Engineer: The target is a cyclase from a Rhodospirillaceae bacterium: MDVHVIVKLKSSYQDWHNLFLKDADNRSNICDESRTLVGQVNESTAVITLFEVNKAAMEGMMTDPEFKRMTADYVDEHIVYSLTPL

The starting nanobody, numbered sequentially, is: QVQLVESGGGLVQAGDSLRVSCAGSGFEFEGYAMGWFRQAPGKEREFVASIQTNGKTKYADSVRGRFTISRDNAESMMYLQMNSLKPEDTAVYYCAAGLYGGYRALIPRGYKYWGQGTQVTVSS

Structure prediction before any mutation:
Amino acid sequence: MDVHVIVKLKSSYQDWHNLFLKDADNRSNICDESRTLVGQVNESTAVITLFEVNKAAMEGMMTDPEFKRMTADYVDEHIVYSLTPL
Amino acid sequence: QVQLVESGGGLVQAGDSLRVSCAGSGFEFEGYAMGWFRQAPGKEREFVASIQTNGKTKYADSVRGRFTISRDNAESMMYLQMNSLKPEDTAVYYCAAGLYGGYRALIPRGYKYWGQGTQVTVSS
Repeated sequence: MDVHVIVKLKSSYQDWHNLFLKDADNRSNICDESRTLVGQVNESTAVITLFEVNKAAMEGMMTDPEFKRMTADYVDEHIVYSLTPL
Repeated sequence: QVQLVESGGGLVQAGDSLRVSCAGSGFEFEGYAMGWFRQAPGKEREFVASIQTNGKTKYADSVRGRFTISRDNAESMMYLQMNSLKPEDTAVYYCAAGLYGGYRALIPRGYKYWGQGTQVTVSS
């Protein structure tokens, strides 16, 4: 499945984006990272589109205490939507 | 309760083949990257092979071309086919499950669950 994420930031976009890029290779278990899209909406909001997402893997990562600790200083909230092509 | 149980270890001669298996239970197997690690006496646990949720594989250089990792998500099984075995392949082989790909799939710290291991001994 494909997924869109709205990221509400605690940090600057640049600091969060550096964290996001650093972890790109590790996301390869969750999705087709070669297709990942990321963008800045404004100073407090980023967006991500992930493609070919494994639902069980994504749910496991989002609830993992290590993931929560790693992102705690950067992210207030991840708001996740599934996507269906028109 | 999460369990990973290895089986299929044993004593073989150099040049032989052996297949070890890992049965997973108590978690959603299909959402985990799976890996094989091995540990010889007096050495640190080292990476052997990994297989991601999408079937993509990685191998240590020392086993590339001789070992094949595979998975069967329907049966919650992972396998390691070991061909052309050498005495230096002698070790306890551990099954592991983790949430991440990439470089984290190459190191023990990247894995959340571990089996107790199966002994593989290769004599000359």

Analyst: Every structure and outcome here is a computed prediction, not a laboratory measurement.

Engineer: Can Y100F, in the binder's CDR3, be regarded as beneficial for engaging the target?

Analyst: No, it is predicted to be strongly detrimental. Y100 rests against target N26 and M61, while the variant finds no reliable pose. Only a hydroxyl is removed, so that group may matter.

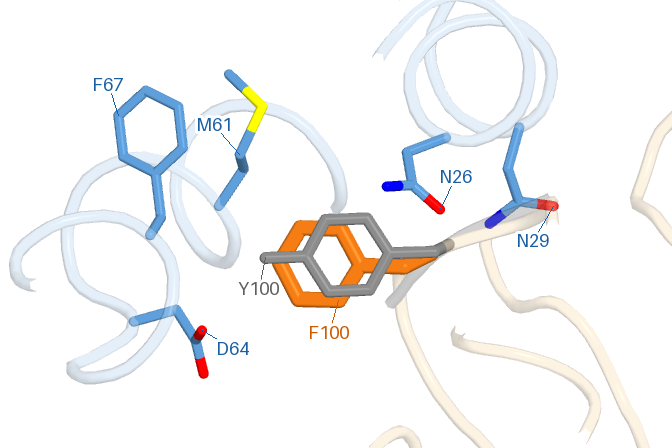
Y100F near target N26, M61 and F67, with the old side chain gray, the new orange and target residues blue. Only one of the repeated predictions is pictured each time, with dashes for its possible hydrogen bonds; the text goes by what most predictions agree on, which may be fewer bonds.

Engineer: Is T53A+R104F favourable or unfavourable for binding?

Analyst: Very unfavourable, as modelled. In CDR2, alanine keeps a backbone hydrogen bond to target N29 but loses threonine's other bonding and packing there. In CDR3, phenylalanine still meets target N26 but gives up arginine's salt bridge to target D23. Either loss could be responsible.

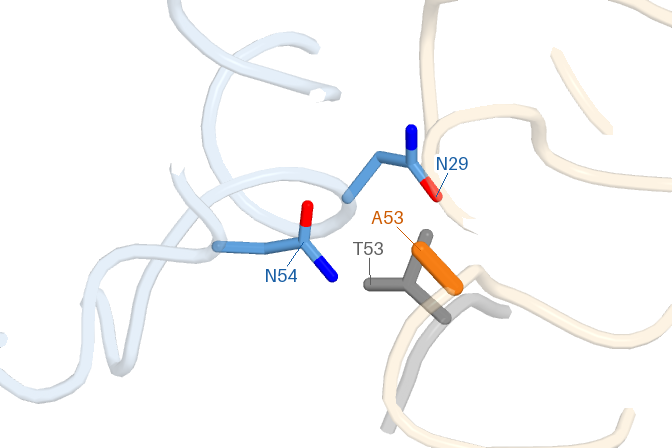
T53A beside target N29 and N54.

Engineer: Is the G31F variant a weaker or stronger partner?

Analyst: Much weaker, the prediction suggests, with no dependable pose. This CDR1 glycine grazes target N29, N54, A56 and A57, probably leaving no room for a ring.

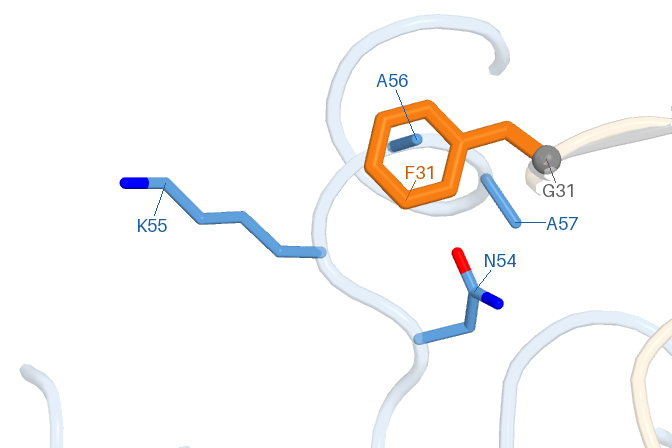
G31F laid onto the earlier pose, near target N54, A56 and A57.

Engineer: Is E30T predicted to improve on the current lead?

Analyst: Yes, and it becomes the lead. Both residues bond to target N54 through their CDR1 backbone, so the contacts don't explain the gain. A shorter, uncharged side chain may suit this spot.

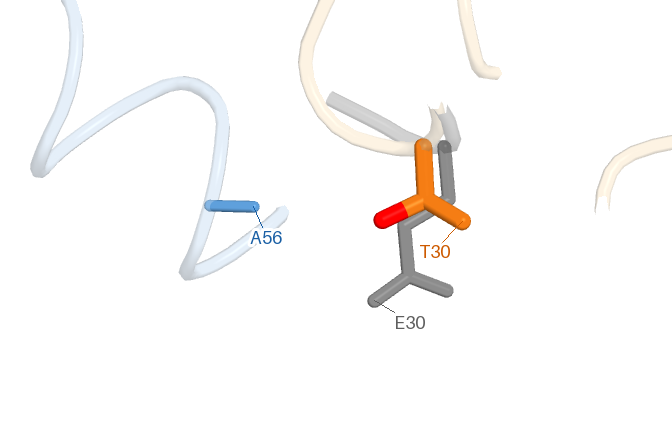
E30T near target A56.

Engineer: With T30 in place, is Y100F beneficial?

Analyst: No, it is again predicted to be very detrimental. Phenylalanine stays against target N26 but leaves target M61, and binder Q52 loses its bond to target N29's backbone. The hydroxyl may help seat the ring.

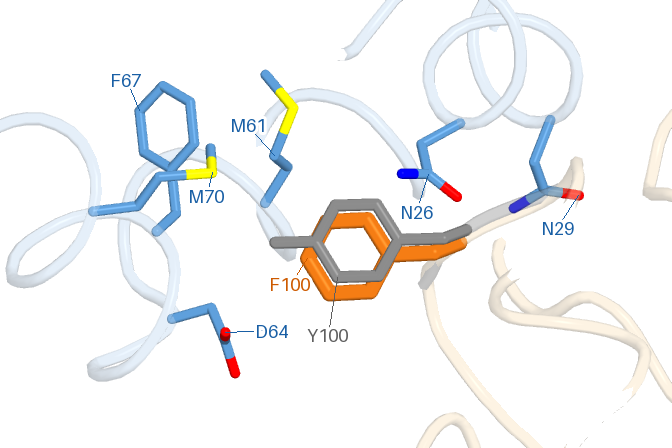
Y100F among target N26, M61, D64 and F67.

Engineer: Is T30P+Y32W favourable or unfavourable?

Analyst: Strongly unfavourable in the prediction, with no credible pose. T30's backbone bonds to target N54, and Y32 only brushes target N29. Proline could distort CDR1, or tryptophan could crowd it.

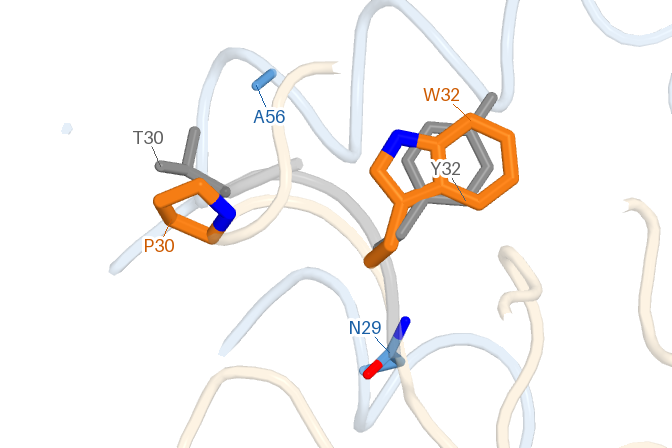
T30P+Y32W near target N29 and A56.

Engineer: Does T30D+A33V make a weaker or stronger partner?

Analyst: Weaker, by prediction. Aspartate retains the backbone bond to target N54, and valine presses on target N29, which alanine hardly reaches. Nearby hydrogen bonds rearrange, with binder R104 losing one to target N26. Restoring negative charge at position 30 may hurt, though valine's effect is mixed in.

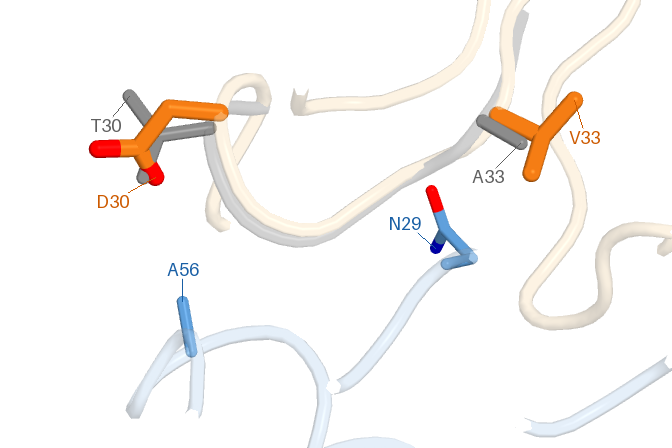
T30D+A33V near target N29 and A56.

Engineer: Is Q52N+R104W an improvement on the current lead?

Analyst: No, a large predicted step backward. Glutamine bonds to target S28 and N29, which the shorter asparagine scarcely reaches. Tryptophan loses the bridge to target D23 and the packing on target N26 and M70. Both sites loosen, so the blame cannot be assigned.

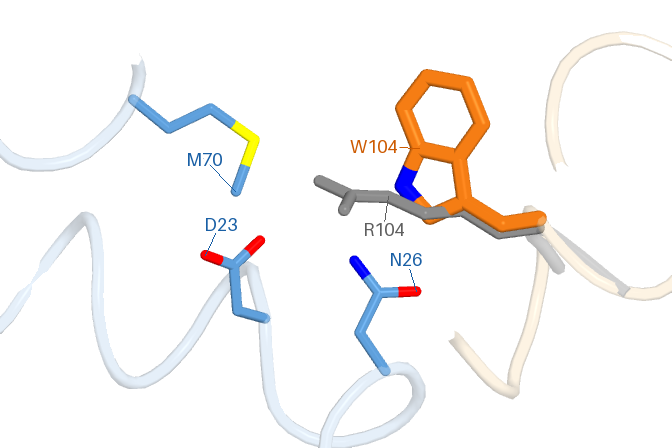
R104W beside target D23, N26 and M70.

Engineer: Can Y100W+R104T be considered beneficial?

Analyst: No, it is modelled as detrimental. Tryptophan adds packing on target I30 and F67, while threonine bonds to target N26 but abandons target D23 and M70. The larger ring may fail to offset the smaller residue at 104.

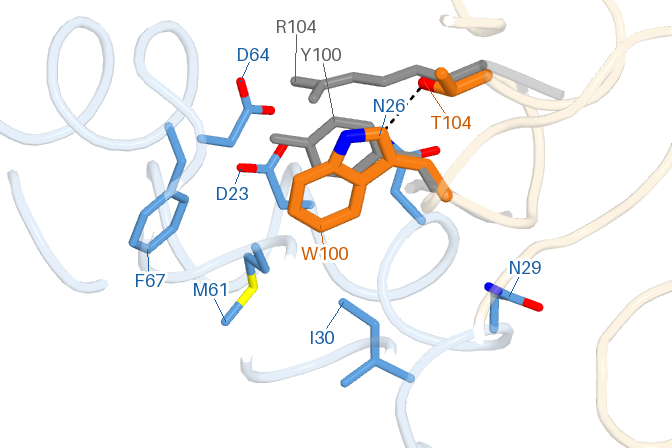
Y100W+R104T among target D23, N26, I30, M61 and F67.

Engineer: Is E28T+G110L favourable or unfavourable?

Analyst: Favourable, as computed, and both replacements enter the lead. In CDR1, threonine lies on target A56 as glutamate does. In CDR3, leucine settles against target E66 and M70, where glycine has no lasting contact. Binder K56 also gains a bridge to target D25, though some bonds to target N26 disappear. Leucine's nonpolar packing is a plausible cause, but it is not tested alone.

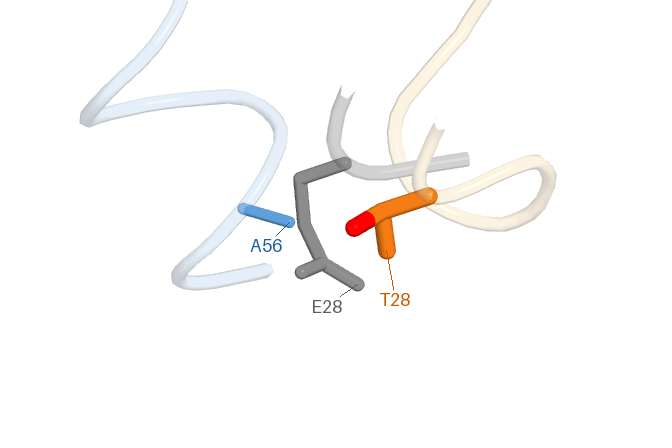
E28T beside target A56.

Engineer: Is G101P+R104K a weaker or stronger partner?

Analyst: Far weaker, the model suggests, and no pose is convincing. G101's backbone bonds to target N26, and R104 pairs with target D23. Lysine preserves the charge, so I suspect proline, which restricts the backbone and lacks an amide hydrogen, but the pair cannot settle that.

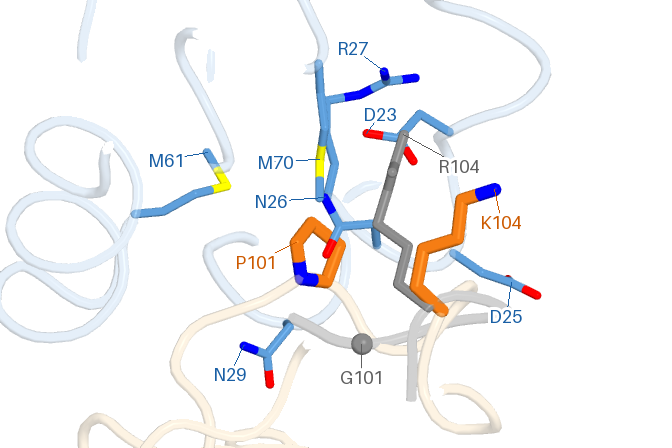
G101P+R104K laid onto the earlier pose, near target D23, N26 and M70.

Engineer: Is L99V+R104Y predicted to improve on the current lead?

Analyst: Yes, and both are carried forward. In CDR3, valine keeps leucine's contacts with target G60 and D64 and adds target M61. Tyrosine gives up the bridge to target D23 but still covers target N26 and M70, while binder K112 regains a bridge to target D64. The D23 pairing thus looks dispensable here, although neither replacement can take sole credit.

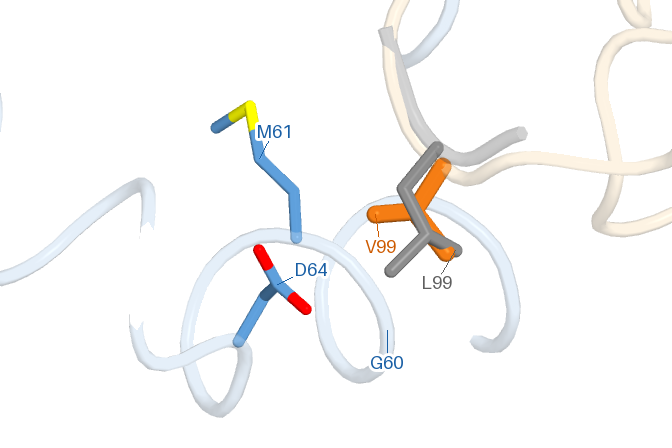
L99V against target G60, M61 and D64.

Engineer: Can K56L be regarded as beneficial?

Analyst: No, it is predicted to be inconsequential, so K56 stays. Leucine loses this CDR2 bridge to target D25 and only skims target S28. Binder Y103 gains a backbone bond to target D25, perhaps compensating.

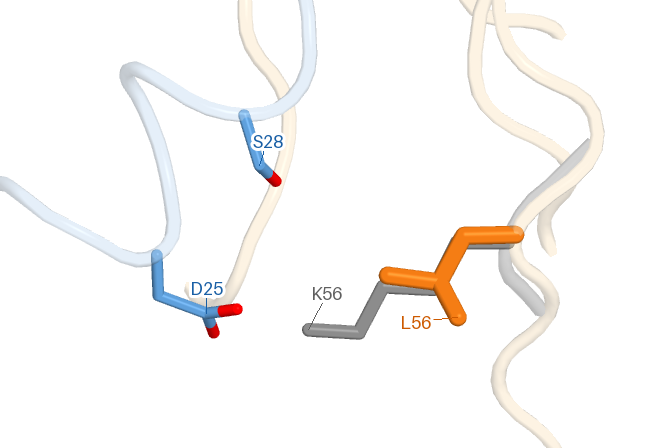
K56L near target D25 and S28.

Engineer: Is N54T+G102F favourable or unfavourable?

Analyst: Highly unfavourable in the model, which cannot place the binder reliably. The binder's N54, in CDR2, bonds to target S28's backbone, and threonine may not reproduce that. G102, in CDR3, lightly touches target D25 and N26, where a ring might clash.

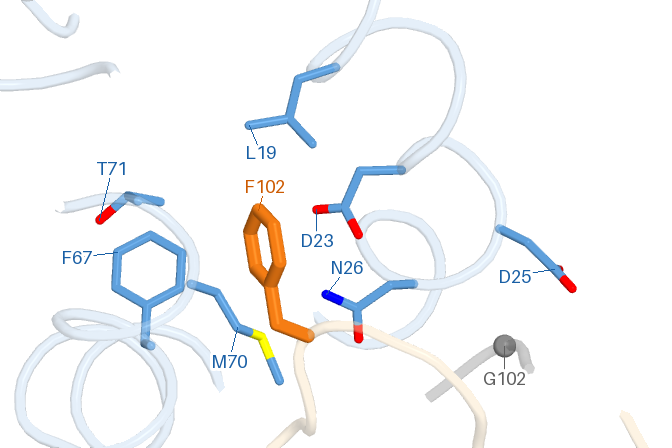
G102F laid onto the earlier pose, near target D23, D25, N26 and F67.

Engineer: Is Q52Y+G102R weaker or stronger?

Analyst: Much weaker, as predicted, with no trustworthy pose. Q52 bonds to target S28 and leans on target N29, while G102 lies by target D25. Arginine could complement that acid, but both replacements add bulk where space may be short.

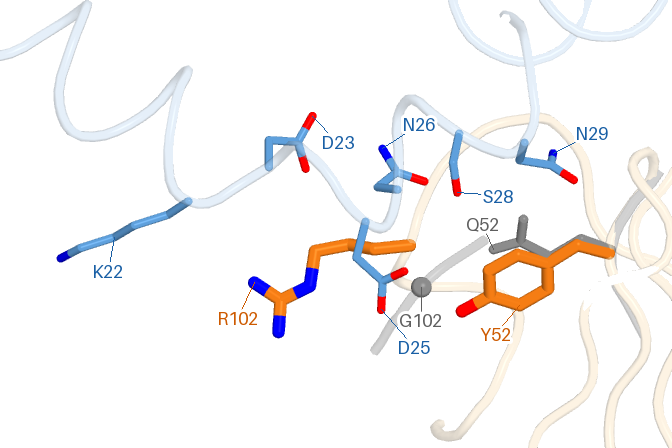
Q52Y+G102R laid onto the earlier pose, near target D25, N26, S28 and N29.

Engineer: Does T53S+L110M improve on the current lead?

Analyst: No, it is a major predicted setback. Methionine keeps leucine's contacts with target E66 and M70. Serine retains some bonding to target N29 but loses the packing and the bond to its backbone, and binder Y100 loses a bond to target D64. Threonine's methyl may hold this arrangement together, though methionine could also contribute to the decline.

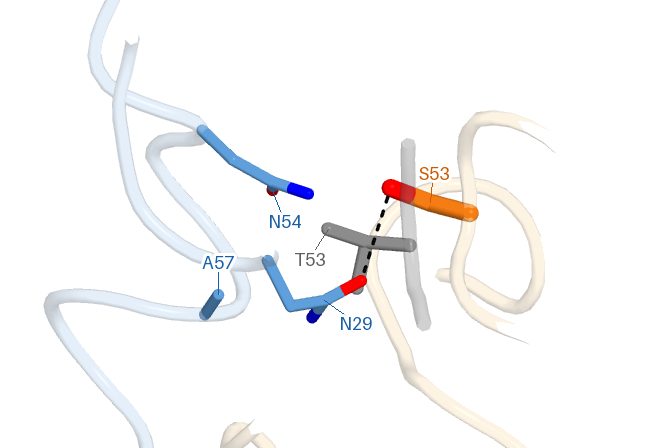
T53S near target N29, N54 and A57.

Engineer: Is G102P beneficial?

Analyst: No, it is computed to be severely detrimental, leaving no believable pose. Glycine makes little contact with target D25 and N26, yet replacing it alone is enough. The loop probably needs its small size or backbone freedom.

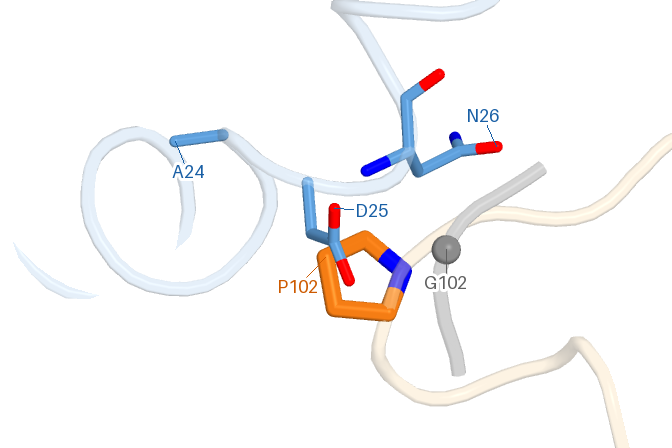
G102P laid onto the earlier pose, near target A24, D25 and N26.

Engineer: Is V99P+G101E favourable or unfavourable?

Analyst: Very unfavourable by prediction, again without a settled pose. V99 sits on target G60, M61 and D64, and G101's backbone bonds to target N26. Proline could bend the loop, or glutamate could force bulk and charge into a tight space.

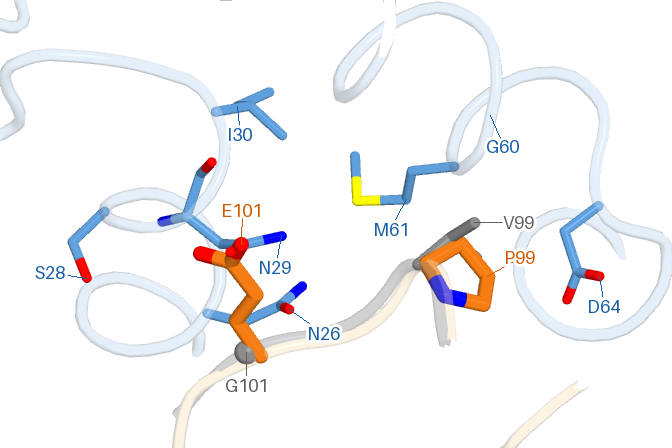
V99P+G101E laid onto the earlier pose, near target N26, G60, M61 and D64.

Engineer: Which design comes out best overall?

Analyst: The one carrying E28T+E30T+L99V+R104Y+G110L, predicted to be far better than the start, with a confidently modelled interface: QVQLVESGGGLVQAGDSLRVSCAGSGFTFTGYAMGWFRQAPGKEREFVASIQTNGKTKYADSVRGRFTISRDNAESMMYLQMNSLKPEDTAVYYCAAGVYGGYYALIPRLYKYWGQGTQVTVSS

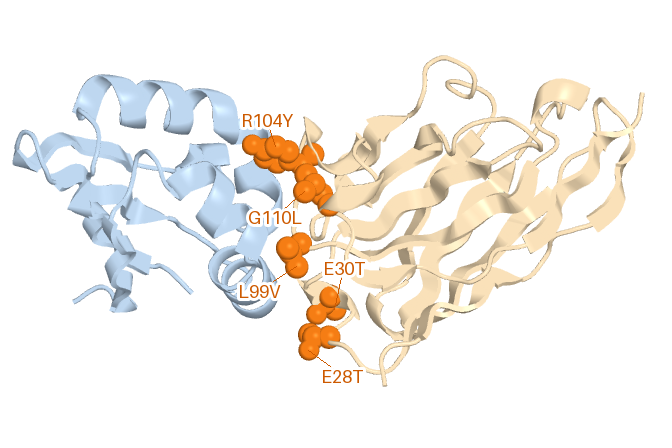
The final complex, with the target pale blue, the binder pale orange and side chains that differ from the start as orange spheres.

Engineer: What does this target want from a binder?

Analyst: The predictions favour polar contacts along the target helix bearing D25 to N29. Binder Q52 and N54 bond to target S28, and T53 both bonds to and packs against target N29. In CDR1, they favour short, neutral threonines at 28 and 30, beside target A56 and N54.

Across target G60 to M70, they favour nonpolar and aromatic packing from binder V99, Y100, Y104 and L110. Y100 also bonds to target D64 and the backbone of F67, which may explain the preference for tyrosine over phenylalanine. Binder K58, R109 and K112 pair with target D25, E66 and D64 respectively, though their importance is untested, and the bridges from K56 and the original R104 appear expendable.

They argue against losing Y100's hydroxyl, adding a ring at binder G31 or putting proline at G102. More tentatively, since the evidence comes from paired replacements, they favour keeping Q52, T53 and G101 and avoiding bulk at 102 or proline elsewhere in the contacting loops.